Designing an antibody Fv against an acyl-CoA thioesterase

The target is an acyl-CoA thioesterase from the PVC group, or possibly one domain of it.

Target sequence: MEKADTVRFDNYKVIKPEDLNHYGYLFGGKLLQWVDEFSWIAASIEFPNHSFVTLEMDKVEFRRSVRQGAILQFAIEKIYQGRASVKYQVKVFVKNDPAENHHEIFRTNVTFVSVDSNQKIRPIFTH

Starting Fv, numbered sequentially along each chain: VH: QVQLVQSGAEVKKPGASVKVSCKAFGYTFTDHEIHWVRQAPGQGLEWVGWIYPGSGKTNYAQKFQGRVTMTRDTSISTAYMELSRLRSDDTAVYYCARSPKEGLYFDIWGQGTMVTVSS VL: DIQMTQSPSSVSASVGDRVTIACRASESVLIFLNWYQQRPGKAPQLLIYAASDLGSGVPSRFSGSGSGTDFTLTINSLQPEDFATYYCQQVNLDPLTFGGGTKLEIK

Every structure and binding outcome described here comes from computation rather than experiment.

1. Problem: VL Phe32, in CDR-L1, lies against target Ala84, Ser85, Val113 and Ile121. What does changing Phe32 to Arg do? Solution: Predicted binding is greatly reduced, and the starting design remains the incumbent. The mutant cannot be placed reliably on the target, so its contacts are unknown. A charged side chain is probably costly to bury in this largely nonpolar patch.

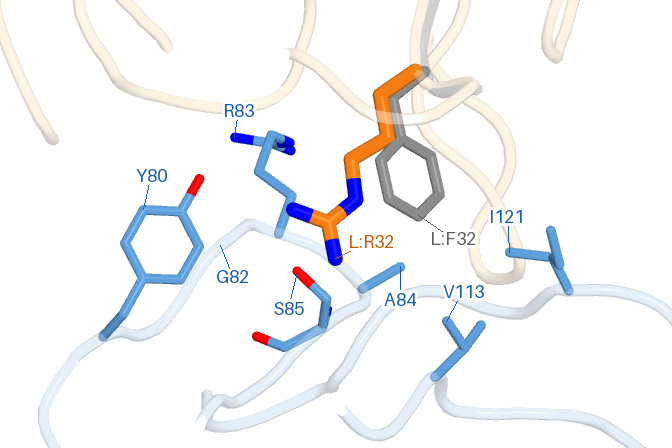
VL Phe32 to Arg, overlaid on the earlier pose near target Ala84, Ser85, Val113 and Ile121, with the old side chain gray, the new one orange and target residues blue. Only one of the repeated predictions is pictured each time, with dashes for its possible hydrogen bonds; only those that persist from model to model count as bonds in the text.

2. Problem: This mutant combines VH Glu102 to Asp in CDR-H3 with VL Leu93 to Phe in CDR-L3. Glu102 sits near the like-charged target Asp116, and Leu93 rests on target Tyr80. How does the pair fare? Solution: Predicted binding is essentially unchanged, and neither substitution is kept. Asp102 grazes target Ile121, Arg122, Pro123 and Phe125, while Phe93 covers target Tyr80, Gln81 and Gly82. The wider coverage apparently adds little.

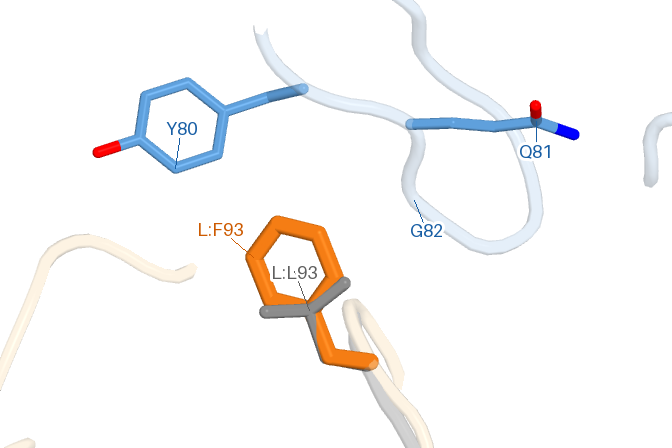
VL Leu93 to Phe, with target Tyr80, Gln81 and Gly82.

3. Problem: VH Ser99, in CDR-H3, has no stable target contact. VL Asn92, in CDR-L3, hydrogen-bonds to target Tyr80 and, backbone to backbone, to target Arg83. What follows from Ser99 to Glu plus Asn92 to Glu? Solution: The modelled interaction gets stronger, and this mutant becomes the incumbent. Glu99 forms a salt bridge with target Arg83, which VL Leu96 now contacts too. Glu92 keeps both hydrogen bonds, leans on Tyr80 and adds a hydrogen bond to target Ser85. The like-charge approach of VH Glu102 to target Asp116 disappears. Charge pairing and extra hydrogen bonding plausibly both contribute, but their shares cannot be separated.

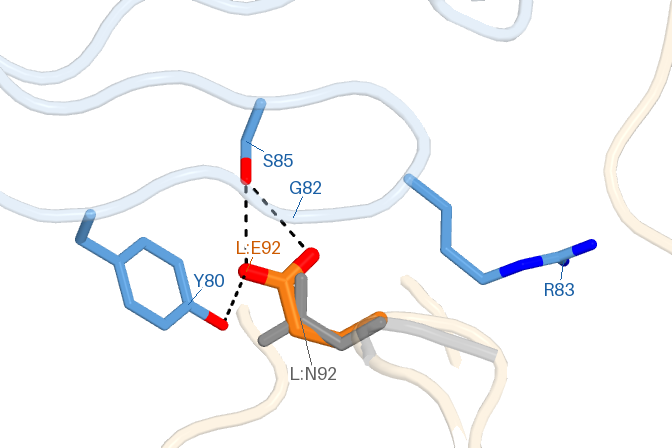
VL Asn92 to Glu, with target Tyr80, Gly82, Arg83 and Ser85.

4. Problem: In the incumbent, VH Glu102 only brushes target Ile121 through Pro123, and VL Leu93 skims target Tyr80 through Arg83. What is the effect of Glu102 to Asp with Leu93 to Thr? Solution: Predicted affinity is about the same, so the incumbent stays. Asp102 keeps the same light contacts, and Thr93 just reaches target Tyr80 and Arg83. Neither position seems to bear much of the interaction.

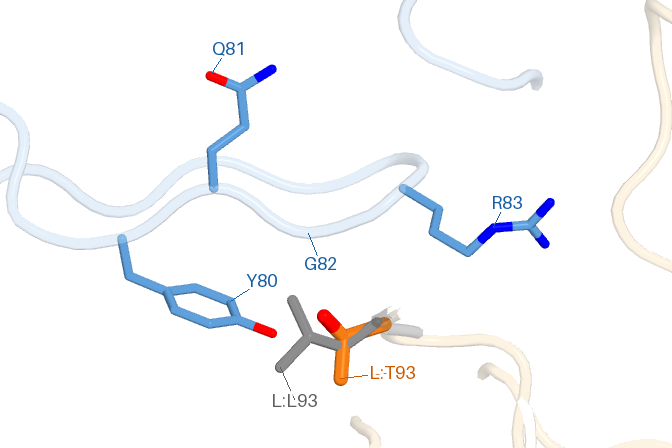
VL Leu93 to Thr, beside target Tyr80 through Arg83.

5. Problem: The substitutions are VH His35 to Val in CDR-H1, VH Glu99 to Phe and VL Leu93 to Trp. His35 grazes target Arg83, Glu99 pairs with its charge, and Leu93 skims target Tyr80 through Arg83. What happens? Solution: The combination is expected to reduce affinity and is dropped. Val35 has no stable contact, Phe99 lies against Arg83, and Trp93 covers target Tyr80 through Gly82. VL Glu92 trades its Tyr80 contacts for target Gly82 and the Arg83 backbone. The lost salt bridge and the disturbance of Glu92 are both plausible causes.

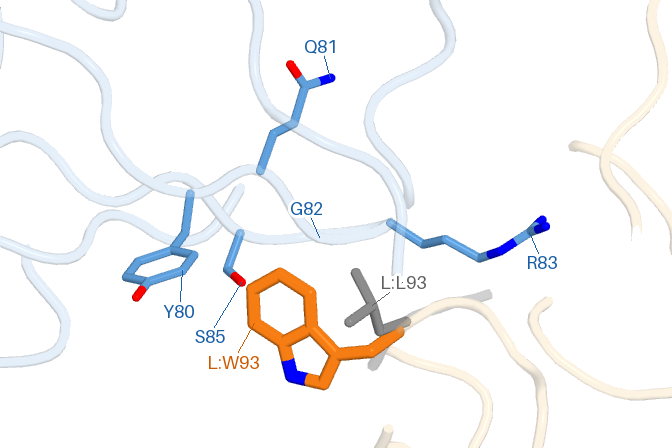
VL Leu93 to Trp, with target Tyr80 through Arg83 and Ser85.

6. Problem: VL Leu30, in CDR-L1, contacts target Leu55. In CDR-L3, VL Asp94 forms a salt bridge with target Arg83, and VL Leu96 presses against that arginine. How does a mutant with Leu30 to Tyr, Asp94 to Ala and Leu96 to Gln compare? Solution: Predicted affinity is much lower, and the incumbent stands. Tyr30 still meets Leu55, but Ala94 only grazes target Met1, and Gln96 scarcely reaches Arg83. A salt bridge appears between VL Asp53 and target Lys120. Removing two partners of Arg83 may explain the loss, though the bulkier Tyr30 could contribute.

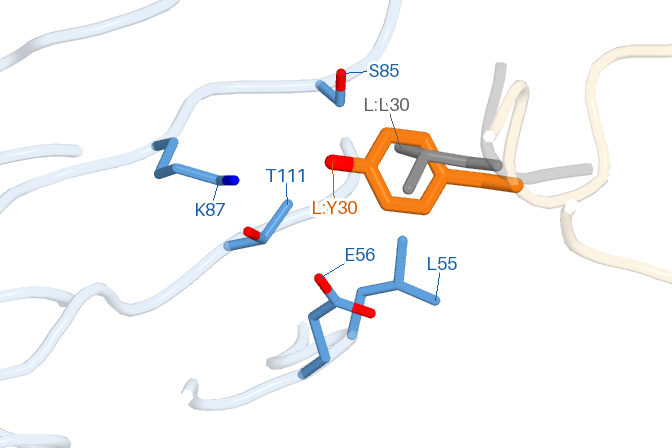
VL Leu30 to Tyr, with target Leu55, Glu56, Ser85, Lys87 and Thr111.

7. Problem: VL Phe32 now rests on target Ala84, Val113 and Ile121. What does Phe32 to Met do on its own? Solution: Predicted binding is improved, and Met32 joins the incumbent. It nestles against Ala84 and Ile121, while VH Lys101 gains contact with target Phe125 and VL Asp53 pairs with target Lys120. A flexible, nonpolar side chain may suit this patch while letting other loops settle closer. Arginine is flexible too, but brings a charge.

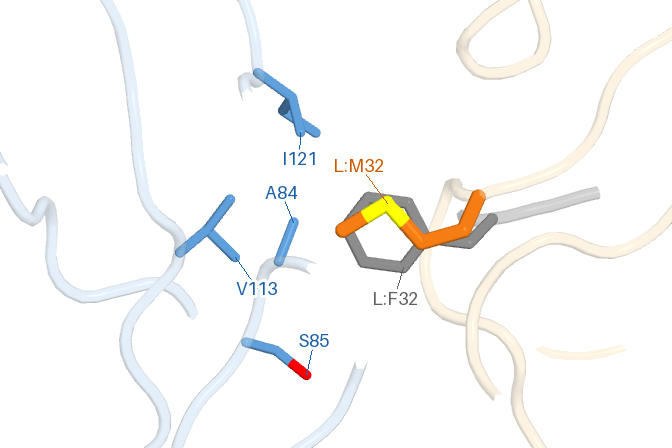
VL Phe32 to Met, with target Ala84, Ser85, Val113 and Ile121.

8. Problem: Consider VH Glu102 to Asp, VL Leu30 to Val and, in CDR-L3, VL Pro95 to His. Glu102 brushes target Ile121 through Pro123, Leu30 contacts target Leu55, and Pro95 has no lasting contact. What is the result? Solution: The modelled interaction is about as strong as before, and nothing is carried forward. All three positions keep their contact patterns. VH Leu104 gains contact with target Ala84, VL Ala50 with target Ile121, and VL Val91 makes a backbone hydrogen bond to target Arg83. Losses may offset these gains: VH Tyr52 and Lys101 leave target Phe125, and VL Asp94 loses its bridge to Arg83.

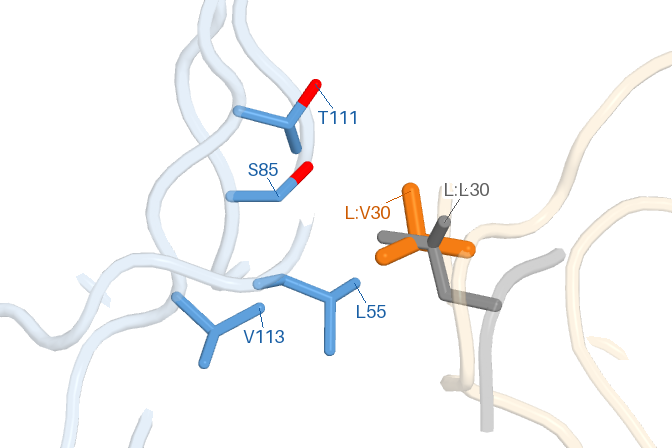
VL Leu30 to Val, with target Leu55, Ser85, Thr111 and Val113.

9. Problem: In CDR-H3, VH Pro100 has no stable contact, VH Glu102 skims target Ile121 through Pro123, and VH Gly103 just reaches Pro123. What comes of Pro100 to Ser, Glu102 to Asp and Gly103 to Arg together? Solution: Predicted binding is roughly unchanged, leaving the incumbent in place. Arg103 forms a salt bridge with target Asp116 and hydrogen-bonds to the target Ile121 backbone, while Ser100 and Asp102 make little or no contact. VH Glu33 settles against target His127, but VH Lys101 leaves target Phe125 and VL Leu96 no longer presses on target Arg83. These losses, or a looser loop without proline, may cancel the new bonds.

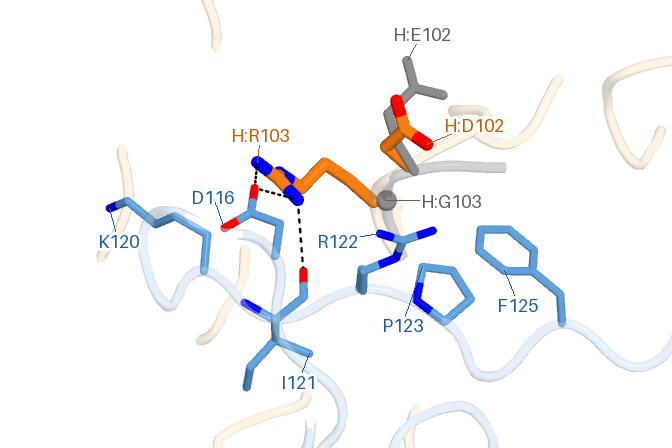
VH Gly103 to Arg and Glu102 to Asp, with target Asp116, Lys120 through Pro123 and Phe125.

10. Problem: VL Leu30 lies against target Leu55. What happens when Leu30 to Val is the only substitution? Solution: It is expected to hurt, and the incumbent keeps leucine. Val30 still meets Leu55, so the contacts do not explain the decline. The shorter side chain may fit less snugly.

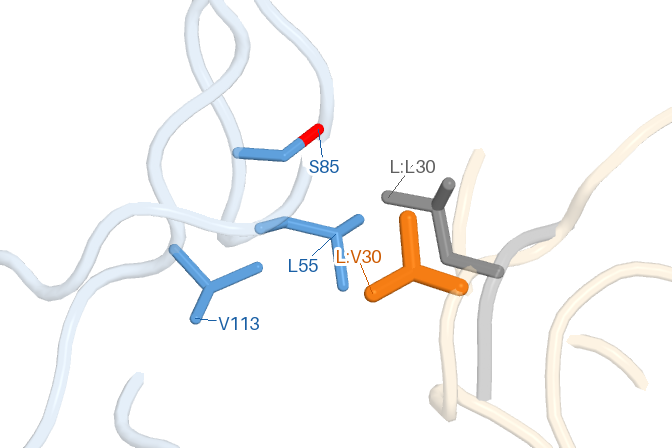
VL Leu30 to Val, with target Leu55, Ser85 and Val113.

11. Problem: Now VL Leu30 to Val accompanies VL Pro95 to His. Leu30 contacts target Leu55, whereas Pro95 has no steady target partner. How does this pair compare with the incumbent? Solution: Predicted affinity is about level, and the pair is not adopted. Val30 meets target Leu55 and Ser85, while His95 makes no stable contact. VH Glu102 pairs with target Arg122, VL Ile31 reaches Leu55, and VL Ala50 reaches target Ile121. VH Tyr52 and Lys101 lose target Phe125, and VL Asp94 loses its bridge to target Arg83. Since Val30 alone is predicted to hurt, His95 seems to compensate indirectly, perhaps by reshaping CDR-L3.

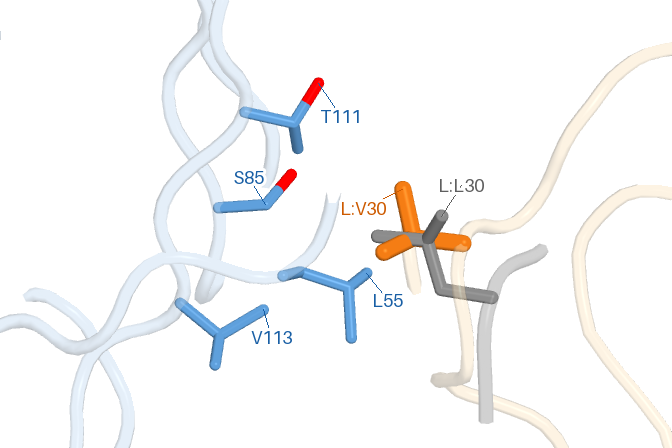
VL Leu30 to Val, near target Leu55, Ser85, Thr111 and Val113.

12. Problem: VH His35 grazes target Arg83. VL Glu92 leans on target Tyr80 and hydrogen-bonds to target Tyr80, Ser85 and the Arg83 backbone. What do His35 to Asp and Glu92 to Val do together? Solution: The modelled interaction gets far weaker, and both are discarded. Asp35 still only grazes Arg83, and Val92 retains just the backbone bond. Valine's side chain cannot form hydrogen bonds, a likely cost, although Asp35 may also be unfavorable.

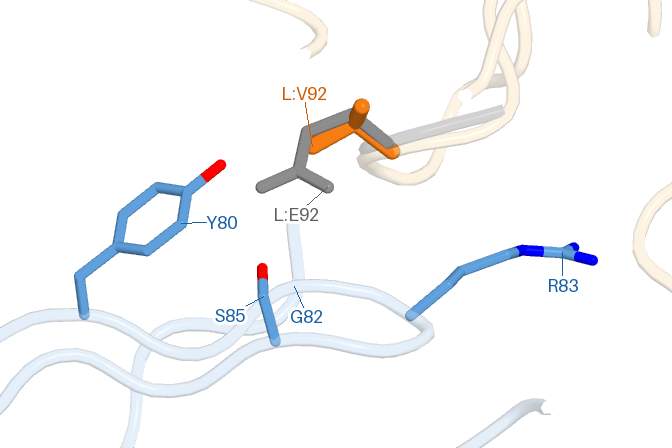
VL Glu92 to Val, with target Tyr80, Gly82, Arg83 and Ser85.

13. Problem: VL Glu92 engages target Tyr80, Ser85 and the Arg83 backbone. What is the effect of Glu92 to His alone? Solution: Predicted binding is reduced, so Glu92 stays. His92 keeps only the backbone bond. This isolates the value of the glutamate side chain, whose reach and carboxylate probably suit the two target hydroxyl groups.

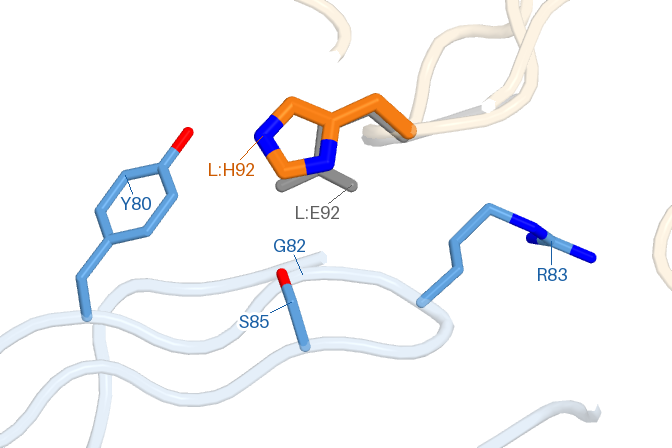
VL Glu92 to His, with target Tyr80, Gly82, Arg83 and Ser85.

14. Problem: This mutant carries VH Gly103 to Arg, VL Leu30 to Val and VL Pro95 to His. Gly103 brushes target Pro123, Leu30 rests on target Leu55, and Pro95 has no lasting contact. What is the outcome? Solution: The combination is expected to enhance affinity and becomes the incumbent. Arg103 forms a salt bridge with target Asp116, Val30 meets target Leu55 and Ser85, and His95 has no stable contact. VL Ala50 gains target Ile121, and VH Glu33 settles against target His127 but loses its bridge to target Arg83. VH Tyr52 and Lys101 leave target Phe125. Only Arg103 distinguishes this from mutant 11, so its salt bridge probably supplies the gain. Mutant 9 has that bridge without a gain, suggesting that the accompanying substitutions matter.

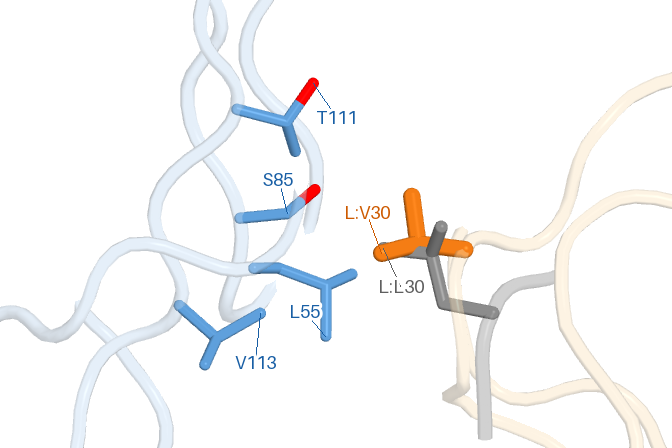
VL Leu30 to Val, beside target Leu55, Ser85, Thr111 and Val113.

Mutant 14 is the best design overall, with a confidently modelled interface and much higher predicted affinity than the start. It carries VH Ser99 to Glu and Gly103 to Arg, with VL Leu30 to Val, Phe32 to Met, Asn92 to Glu and Pro95 to His.

Final Fv: VH: QVQLVQSGAEVKKPGASVKVSCKAFGYTFTDHEIHWVRQAPGQGLEWVGWIYPGSGKTNYAQKFQGRVTMTRDTSISTAYMELSRLRSDDTAVYYCAREPKERLYFDIWGQGTMVTVSS VL: DIQMTQSPSSVSASVGDRVTIACRASESVVIMLNWYQQRPGKAPQLLIYAASDLGSGVPSRFSGSGSGTDFTLTINSLQPEDFATYYCQQVELDHLTFGGGTKLEIK

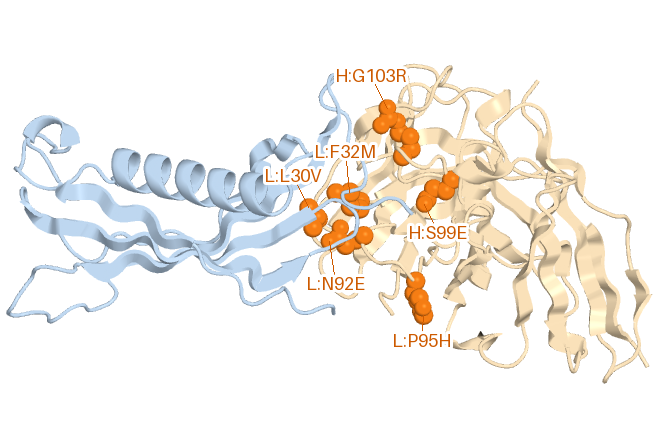
The final complex, with the target pale blue, the binder pale orange and side chains that differ from the start as orange spheres.

The predictions favor complementary charges: VH Glu99 against target Arg83 and VH Arg103 against target Asp116, alongside VH Glu102 with target Arg122 and VL Asp53 with target Lys120. They also favor glutamate at VL 92, hydrogen-bonded to target Tyr80 and Ser85.

Nonpolar side chains carry much of the remaining modelled interface. VL positions 30 to 32 cover target Leu55, Ala84, Val113 and Ile121, with methionine preferred at 32. VH Leu104 lies on target Arg83 and Pro123, and VH Trp50 and Tyr52 meet target His127, though these three binder positions are never varied. Changes at VL 93 and VH 102 show no predicted benefit.

The predictions argue against arginine at VL 32, valine at VL 30 without VL His95, and giving up the side-chain hydrogen bonds at VL 92. They also disfavor the tested combinations that replace an acidic partner of target Arg83 with a nonpolar residue.